# A minibinder for the strand and helix face of RuvC

The surface this minibinder covers on RuvC, the crossover junction endodeoxyribonuclease of Acinetobacter baumannii, is made of strands, a neighbouring helix and nearby loops. Every structure and binding outcome here is computed, not measured.

Target sequence: MPLIIGIDPGSRLTGYGIIEKDGSKLRFVDAGTIRTETQEMPERLKRIFAGVERIVKFHGPTEAAVEQVFMAQNPDSALKLGQARGAAIAALVNLDLQVAEYTARQIKQSVVGYGAADKEQVQMMVMRLLNLTIKPQADAADALAAAICHAHASGSMSKLTVLNALGGMARGRSRSSSRRR

Starting binder: SDKEVKSKDFIRNGKKYRLVIWQEEGDPNNFAVVLYDENGNELFEGSVPSEEMAIEFFKFMLQ

The predicted pose of the binder on its target:
């Protein structure tokens, strides 16, 4: 059964979540945070990289899901987030994980059923889908949501590929495609 | 309050750390492995569903 690690990157707090996909069932394995808020940026990147490496080496996930950053404001925060995200992805790729990226909208659509869901709705659905009794820390919950999104997308992609081959339903726009499922 | 299951103080690269396993008071199947710096700031936390996994993760973190 594949283990999937989700990462919610942050320059102060990086969340992670690990789930097991067993057919259509999802099982909780681990969730937590790497806290770097008390260090300068170079040390933060070192701790993010090392933390992700330790988590991966211990649990052995083979697939990773990371939220895609879509920035429009506050260039300094975007740069720091990009650095933190880069450290996390580098650790995953260095250990040969396949890294898939999902937008916040894709994750919300997959977990809650619509892309404009608020954070609390996402957290509640994460708990429901994974049968959790205690609410994870917010960044860890977001990371679990990314992992769940990836678990759903893996199955859906296979079905879409078959349908496209049989039906000739290639409609060109990626935006149109993401909207339909 | 959460119960301390296990802890160890150690030094790495000249800096002091403390690694602790906590058992959640309201959920006996929820264990946190937490790393603290010398000032008590949390640097890492992972939550796992069994004491056995928490102990193995604890040992792994000390390697």
């Amino acid at each position: 059964m594949p283990l999937i690690i989700g990462i919610d990157p942050g320059s102060r707090l990086t969340g992670y979540g690990i789930i097991e996909k067993d057919g259509s069932k999802l099982r909780f394995v681990d969730a937590g945070t790497i806290r770097t808020e008390t260090q300068e940026m170079p040390e933060r990147l070192k701790r993010i990289f090392a933390g992700v490496e330790r988590i991966v080496k211990f649990h052995g996930p083979t697939e990773a899901a990371v939220e895609q950053v879509f920035m429009a404001q506050n260039p300094d925060s975007a740069l720091k987030l990009g650095q933190a995200r880069g450290a996390a992805i580098a650790a995953l790729v260095n250990l040969d994980l396949q890294v898939a990226e999902y937008t916040a909208r894709q994750i919300k659509q997959s977990v809650v059923g619509y892309g404009a869901a608020d954070k609390e709705q996402v957290q509640m659905m994460v708990m429901r889908l994974l049968n959790l009794t205690i609410k994870p820390q917010a960044d860890a919950a977001d990371a679990l949501a990314a992992a769940i999104c990836h678990a759903h997308a893996s199955g859906s992609m296979s079905k879409l590929t078959v349908l496209n081959a049989l039906g000739g339903m290639a409609r060109g726009r990626s935006r149109s495609s993401s909207r339909r499922r | 309050s959460d119960k301390e299951v296990k802890s160890k103080d150690f030094i790495r690269n000249g800096k002091k750390y403390r690694l602790v396993i906590w058992q959640e008071e309201g959920d006996p199947n929820n264990f946190a492995v937490v790393l603290y710096d010398e000032n008590g700031n949390e640097l890492f936390e992972g939550s796992v569903p069994s004491e056995e996994m928490a102990i193995e993760f604890f040992k792994f973190m000390l390697q």

## S47I, E56R and F57L

The starting binder has no reliable pose, so its Ser47 (fourth strand), Glu56 and Phe57 (helix) have no assignable contacts. What do S47I, E56R and F57L do to affinity?

They raise predicted affinity greatly, making this the running best. The Ile47 backbone hydrogen-bonds to target Asp30 and Ala31, while Arg56 and Leu57 rest against target Phe58. No single replacement can be credited.

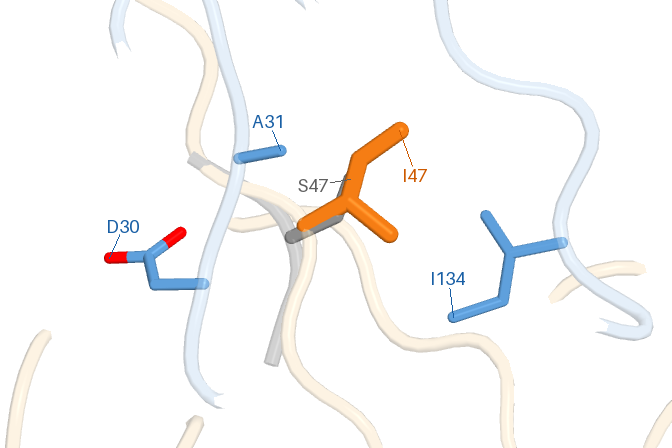
S47I with target Asp30, Ala31 and Ile134, showing the old side chain in gray, the new in orange and target residues in blue. Only one of the repeated predictions is pictured each time, with dashes for its possible hydrogen bonds; the text goes by what most predictions agree on, which may be fewer bonds.

## I47K and M61D

Binder Ile47 pairs with the target strand, and Met61, in the helix, leans on target Arg54. Do I47K and M61D strengthen or weaken the complex?

They weaken the modelled complex severely, and no dependable pose remains. Putting charges at two hydrophobic interface positions may be the cause.

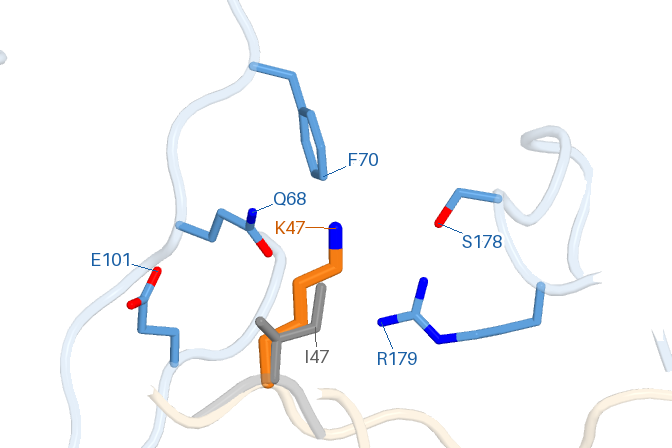
I47K, with the old binder laid onto the new pose, and target Gln68, Phe70 and Glu101.

## F44M and P49L

Binder Phe44, on the fourth strand, contacts target Tyr16 and Ile55, and loop residue Pro49 meets target Phe28. Would I regret ordering F44M with P49L?

Probably, since predicted binding worsens. Met44 touches target Ile34, Gly51 and Ile55 but loses Tyr16, while Leu49 keeps Phe28. The aromatic ring, proline's rigidity or both may be missed.

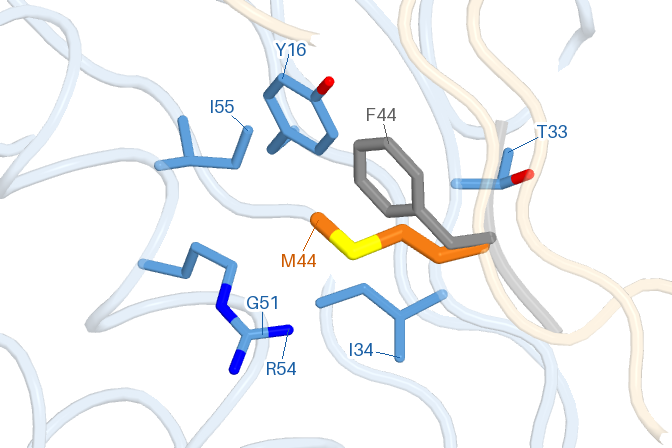
F44M with target Tyr16, Ile34, Gly51 and Ile55.

## I47M and M61D

With binder Ile47 bonded to target Asp30 and Ala31, and Met61 against target Arg54, what do I47M and M61D do to affinity?

They lower computed affinity sharply. Met47 keeps the backbone bonds and reaches target Phe28, and Asp61 forms a salt bridge with Arg54, so the contacts don't explain the drop. Both variants carrying M61D fare badly, which casts suspicion on it without isolating it.

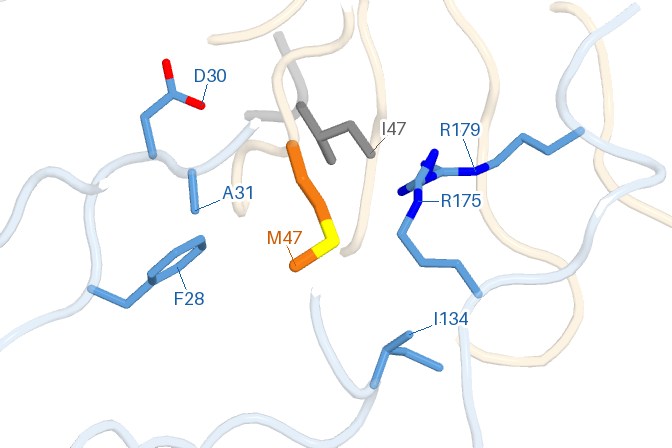
I47M with target Phe28, Asp30 and Ala31.

## N29V and L43D

Binder loop residue Asn29 has no lasting contact, while Leu43, on the fourth strand, pairs backbones with target Arg35. Do N29V and L43D strengthen or weaken the complex?

Neither, by prediction, so they are left behind. Val29 stays unengaged. Asp43 adds salt bridges to target Arg35 and Arg47, but binder Glu42 loses its bridge to Arg35, perhaps making an even trade.

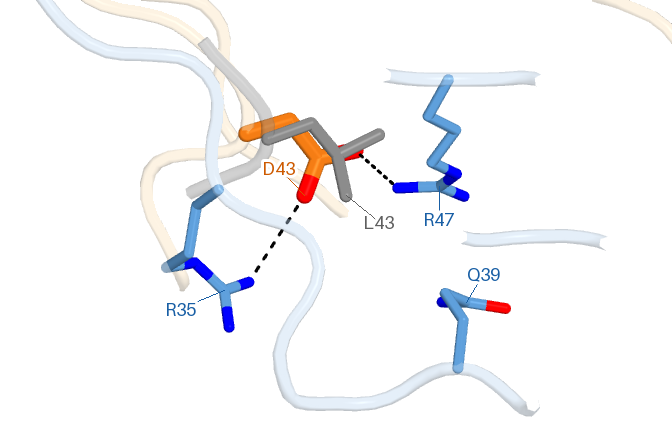
L43D with target Arg35, Gln39 and Arg47.

## D27L and E42S

In the binder's loops, Asp27 hydrogen-bonds to target Thr133 and Glu42 forms a salt bridge with target Arg35. Would I regret ordering D27L with E42S?

Probably, as predicted binding is far worse. Both interactions vanish, with Ser42 only grazing Arg35, and contacts with target Asp30 and Phe58 are lost elsewhere. One or both acidic residues may help seat the binder.

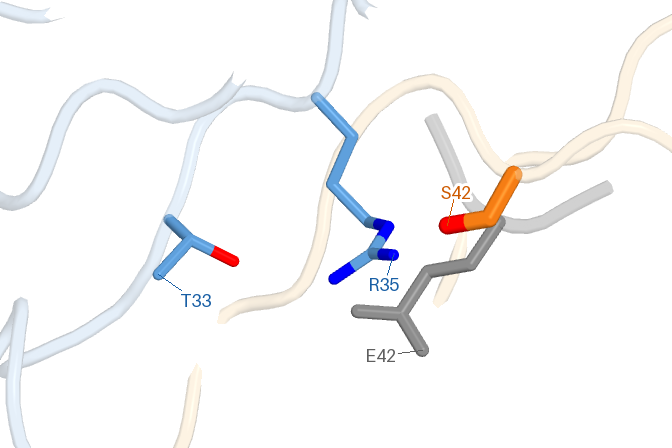
E42S with target Thr33 and Arg35.

## I47N

Binder Ile47 holds target Asp30 and Ala31 through its backbone. What does I47N do to affinity?

It raises predicted affinity, and this variant becomes the running best. Asn47 keeps those bonds and adds a hydrogen bond to the Ala31 backbone. Its short amide side chain likely suits the exposed polar groups of a strand edge.

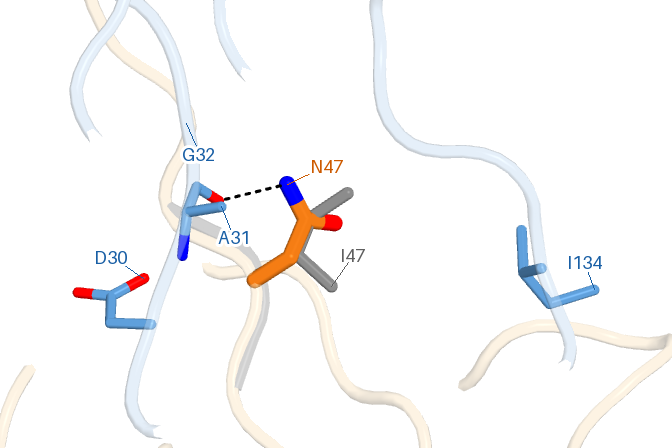
I47N with target Asp30, Ala31 and Gly32.

## E45I and P49I

Binder Glu45 pairs backbones with target Thr33, and Pro49 sits against target Phe28. Do E45I and P49I strengthen or weaken the complex?

They weaken the modelled complex. Ile45 retains the pairing and touches target Arg35, and Ile49 still meets Phe28. Removing a negative charge near arginine, or loosening the proline loop, could outweigh the added packing.

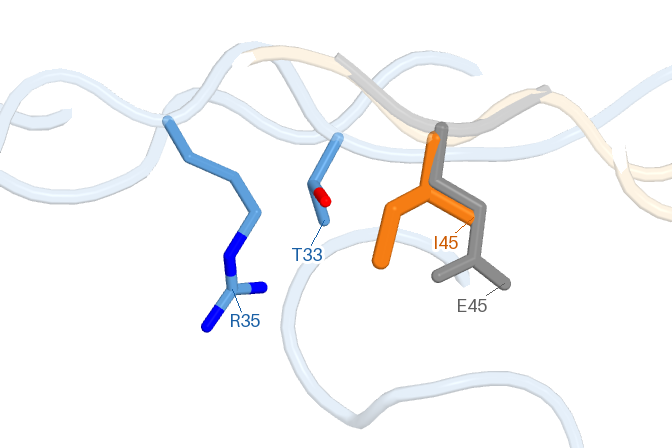
E45I with target Thr33 and Arg35.

## V34A and E42P

Binder Val34, on the third strand, makes no regular target contact, while Glu42 bridges to target Arg35. Would I regret ordering V34A with E42P?

Not really, because predicted binding is about level, and the running best stands. Ala34 remains off the interface, and Pro42 lies against Arg35 without a salt bridge, suggesting that the bridge is dispensable here.

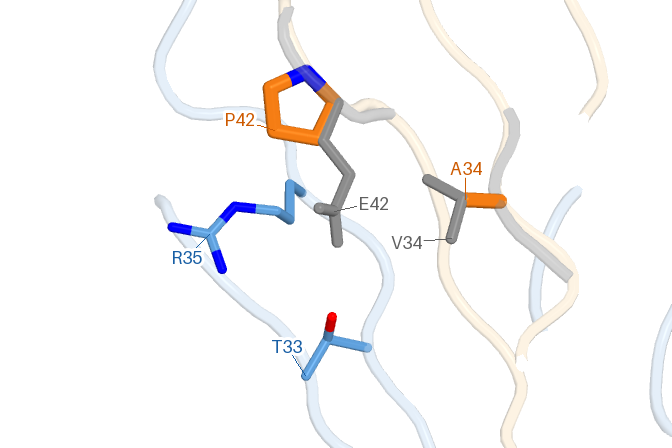
E42P and V34A with target Thr33 and Arg35.

## N41D, N47S and L57F

Binder Asn41, in a loop, touches target Thr38, Asn47 bonds to target Asp30 and Ala31, and Leu57 meets target Phe58. What do N41D, N47S and L57F do to affinity?

Computed affinity holds steady, and none is kept. The contacts persist, apart from Asn47's side-chain bond. Since Ser47 and Phe57 are starting residues, this hints that Arg56 contributes much of the first variant's gain.

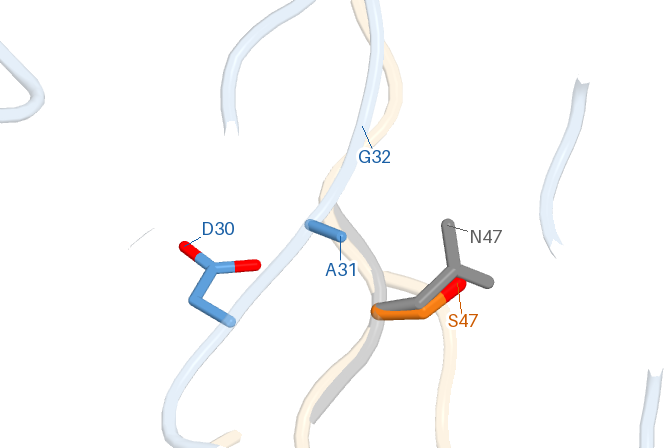
N47S with target Asp30, Ala31 and Gly32.

## L43W and R56W

Binder Leu43 pairs with target Arg35, and Arg56 lies on target Phe58. Do L43W and R56W strengthen or weaken the complex?

They weaken the predicted complex drastically. The binder can no longer be placed with confidence. Tryptophan may be too bulky at either site, though there are no contacts to confirm this.

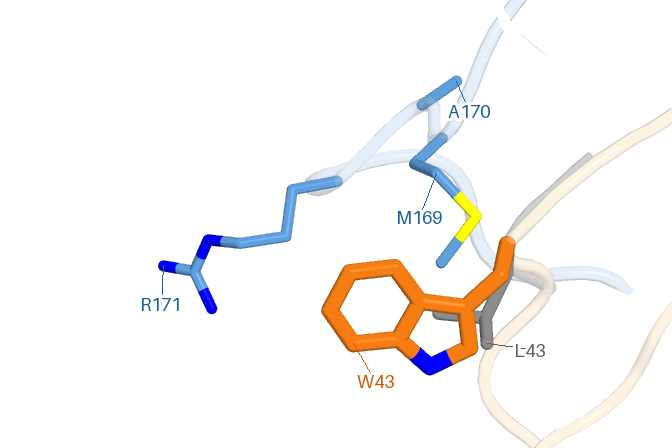
L43W, with the old binder laid onto the new pose, and target Met169, Ala170 and Arg171.

## L43I and P49I

Binder Leu43 bonds to the backbone of target Arg35, and Pro49 contacts target Phe28. Would I regret ordering L43I with P49I?

Probably, as expected binding declines. Both contacts survive and Ile43 also reaches target Arg47, so the cause is not evident there. Each variant replacing Pro49 has lost ground, suggesting that proline usefully shapes this loop.

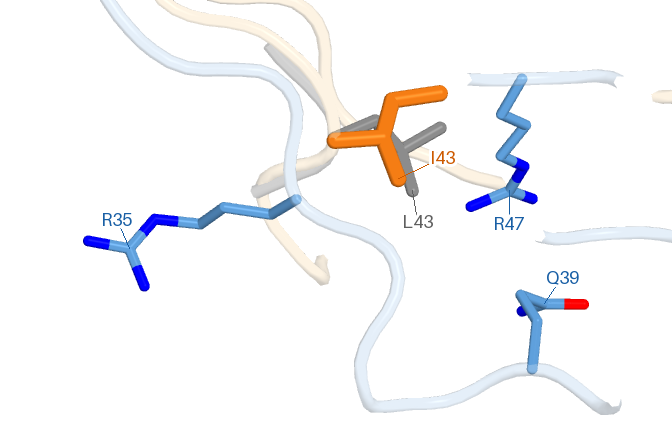
L43I with target Arg35, Gln39 and Arg47.

## N30L and N47I

Binder loop residue Asn30 only brushes target Ile134, while Asn47 bonds to target Asp30 and Ala31. What do N30L and N47I do to affinity?

They raise predicted affinity slightly, giving a new running best. Leu30 settles against Ile134, and Ile47 keeps only the backbone bonds. Because N47I undoes a favorable replacement, the benefit likely comes from leucine's hydrophobic contact.

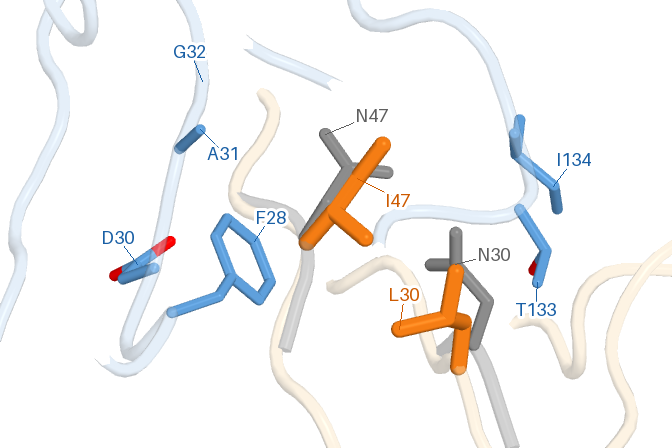
N47I and N30L with target Asp30, Ala31, Thr133 and Ile134.

## L43I, G46S and V48I

Along the binder's fourth strand, Leu43 pairs with target Arg35, Gly46 skims target Tyr16 and Asp30 through Gly32, and Val48 touches target Asp30. Do L43I, G46S and V48I strengthen or weaken the complex?

Neither, as modelled, so they are not kept. Ile43 reaches target Arg47, Ser46 hydrogen-bonds to Tyr16 and Asp30, and Ile48 stays on Asp30. Losses elsewhere, including binder Tyr17's hydrogen bond to target Arg47, may cancel the gains.

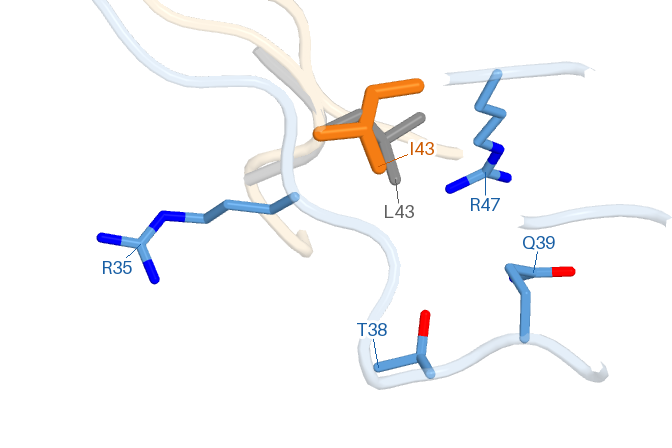
L43I with target Arg35, Thr38 and Arg47.

## L43R

Binder Leu43 engages target Arg35 backbone to backbone. Would I regret ordering L43R?

Probably, for predicted binding falls steeply. Arg43 gains hydrogen bonds to target Arg35 and Thr38 and a salt bridge to target Glu37, but sits close to target Arg47. Repulsion in this arginine-rich patch likely dominates, consistent with aspartate being tolerated here.

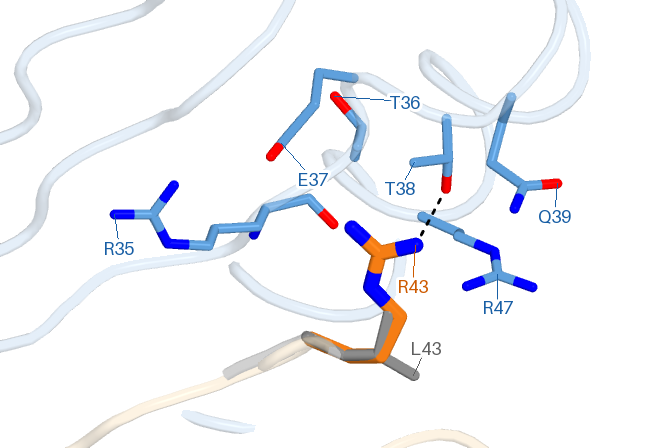
L43R, with the old binder laid onto the new pose, and target Arg35, Glu37, Thr38 and Arg47.

## L30V

Binder Leu30 rests on target Ile134. What does L30V do to affinity?

Nothing meaningful is predicted, and leucine stays. Val30 also contacts Ile134, so a smaller hydrophobic side chain appears sufficient.

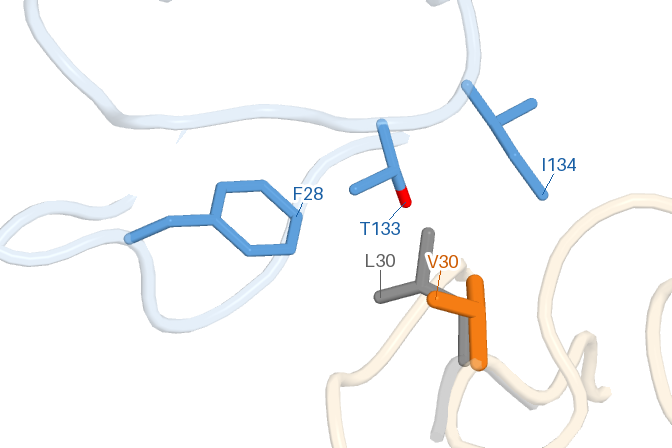
L30V with target Phe28, Thr133 and Ile134.

## Which design comes out on top?

The overall best carries N30L, S47I, E56R and F57L. It has a confidently modelled interface and is predicted to bind far better than the start.

Final binder: SDKEVKSKDFIRNGKKYRLVIWQEEGDPNLFAVVLYDENGNELFEGIVPSEEMAIRLFKFMLQ

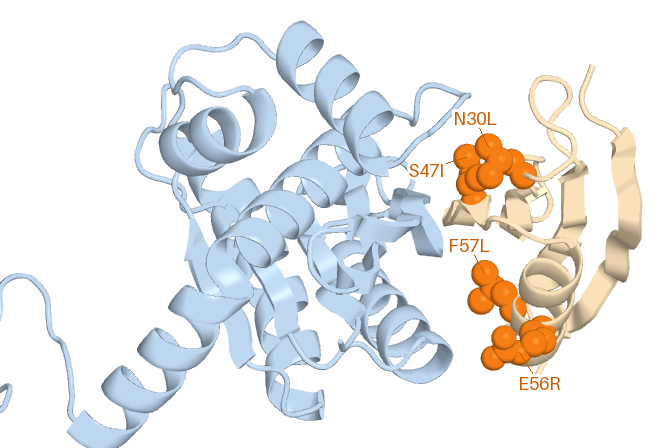
The final complex, with the target pale blue, the binder pale orange and side chains that differ from the start as orange spheres.

## What does this target want from a binder?

The predictions favor strand pairing, with the backbones of binder positions 43, 45 and 47 bonded to target Arg35, Thr33 and Ala31. At 47, asparagine beats isoleucine when compared alone, though it is untested alongside Leu30.

Around that strand, they favor hydrophobic packing: binder Phe44 on target Tyr16 and Ile55, Pro49 on target Phe28, and leucine or valine at 30 on target Ile134. The binder's helix covers target Phe58 with Met53, Arg56, Phe60 and leucine or phenylalanine at 57, while Met61 lies against target Arg54. Binder Asp27, bonded to target Thr133, seems worth keeping.

The clearest thing to avoid is arginine at binder position 43. Aspartate at 61, tryptophan at 43 or 56, and replacing Pro49 also look unfavorable, although each appears only in combination. Extra salt bridges and hydrogen bonds do not by themselves ensure better predicted binding.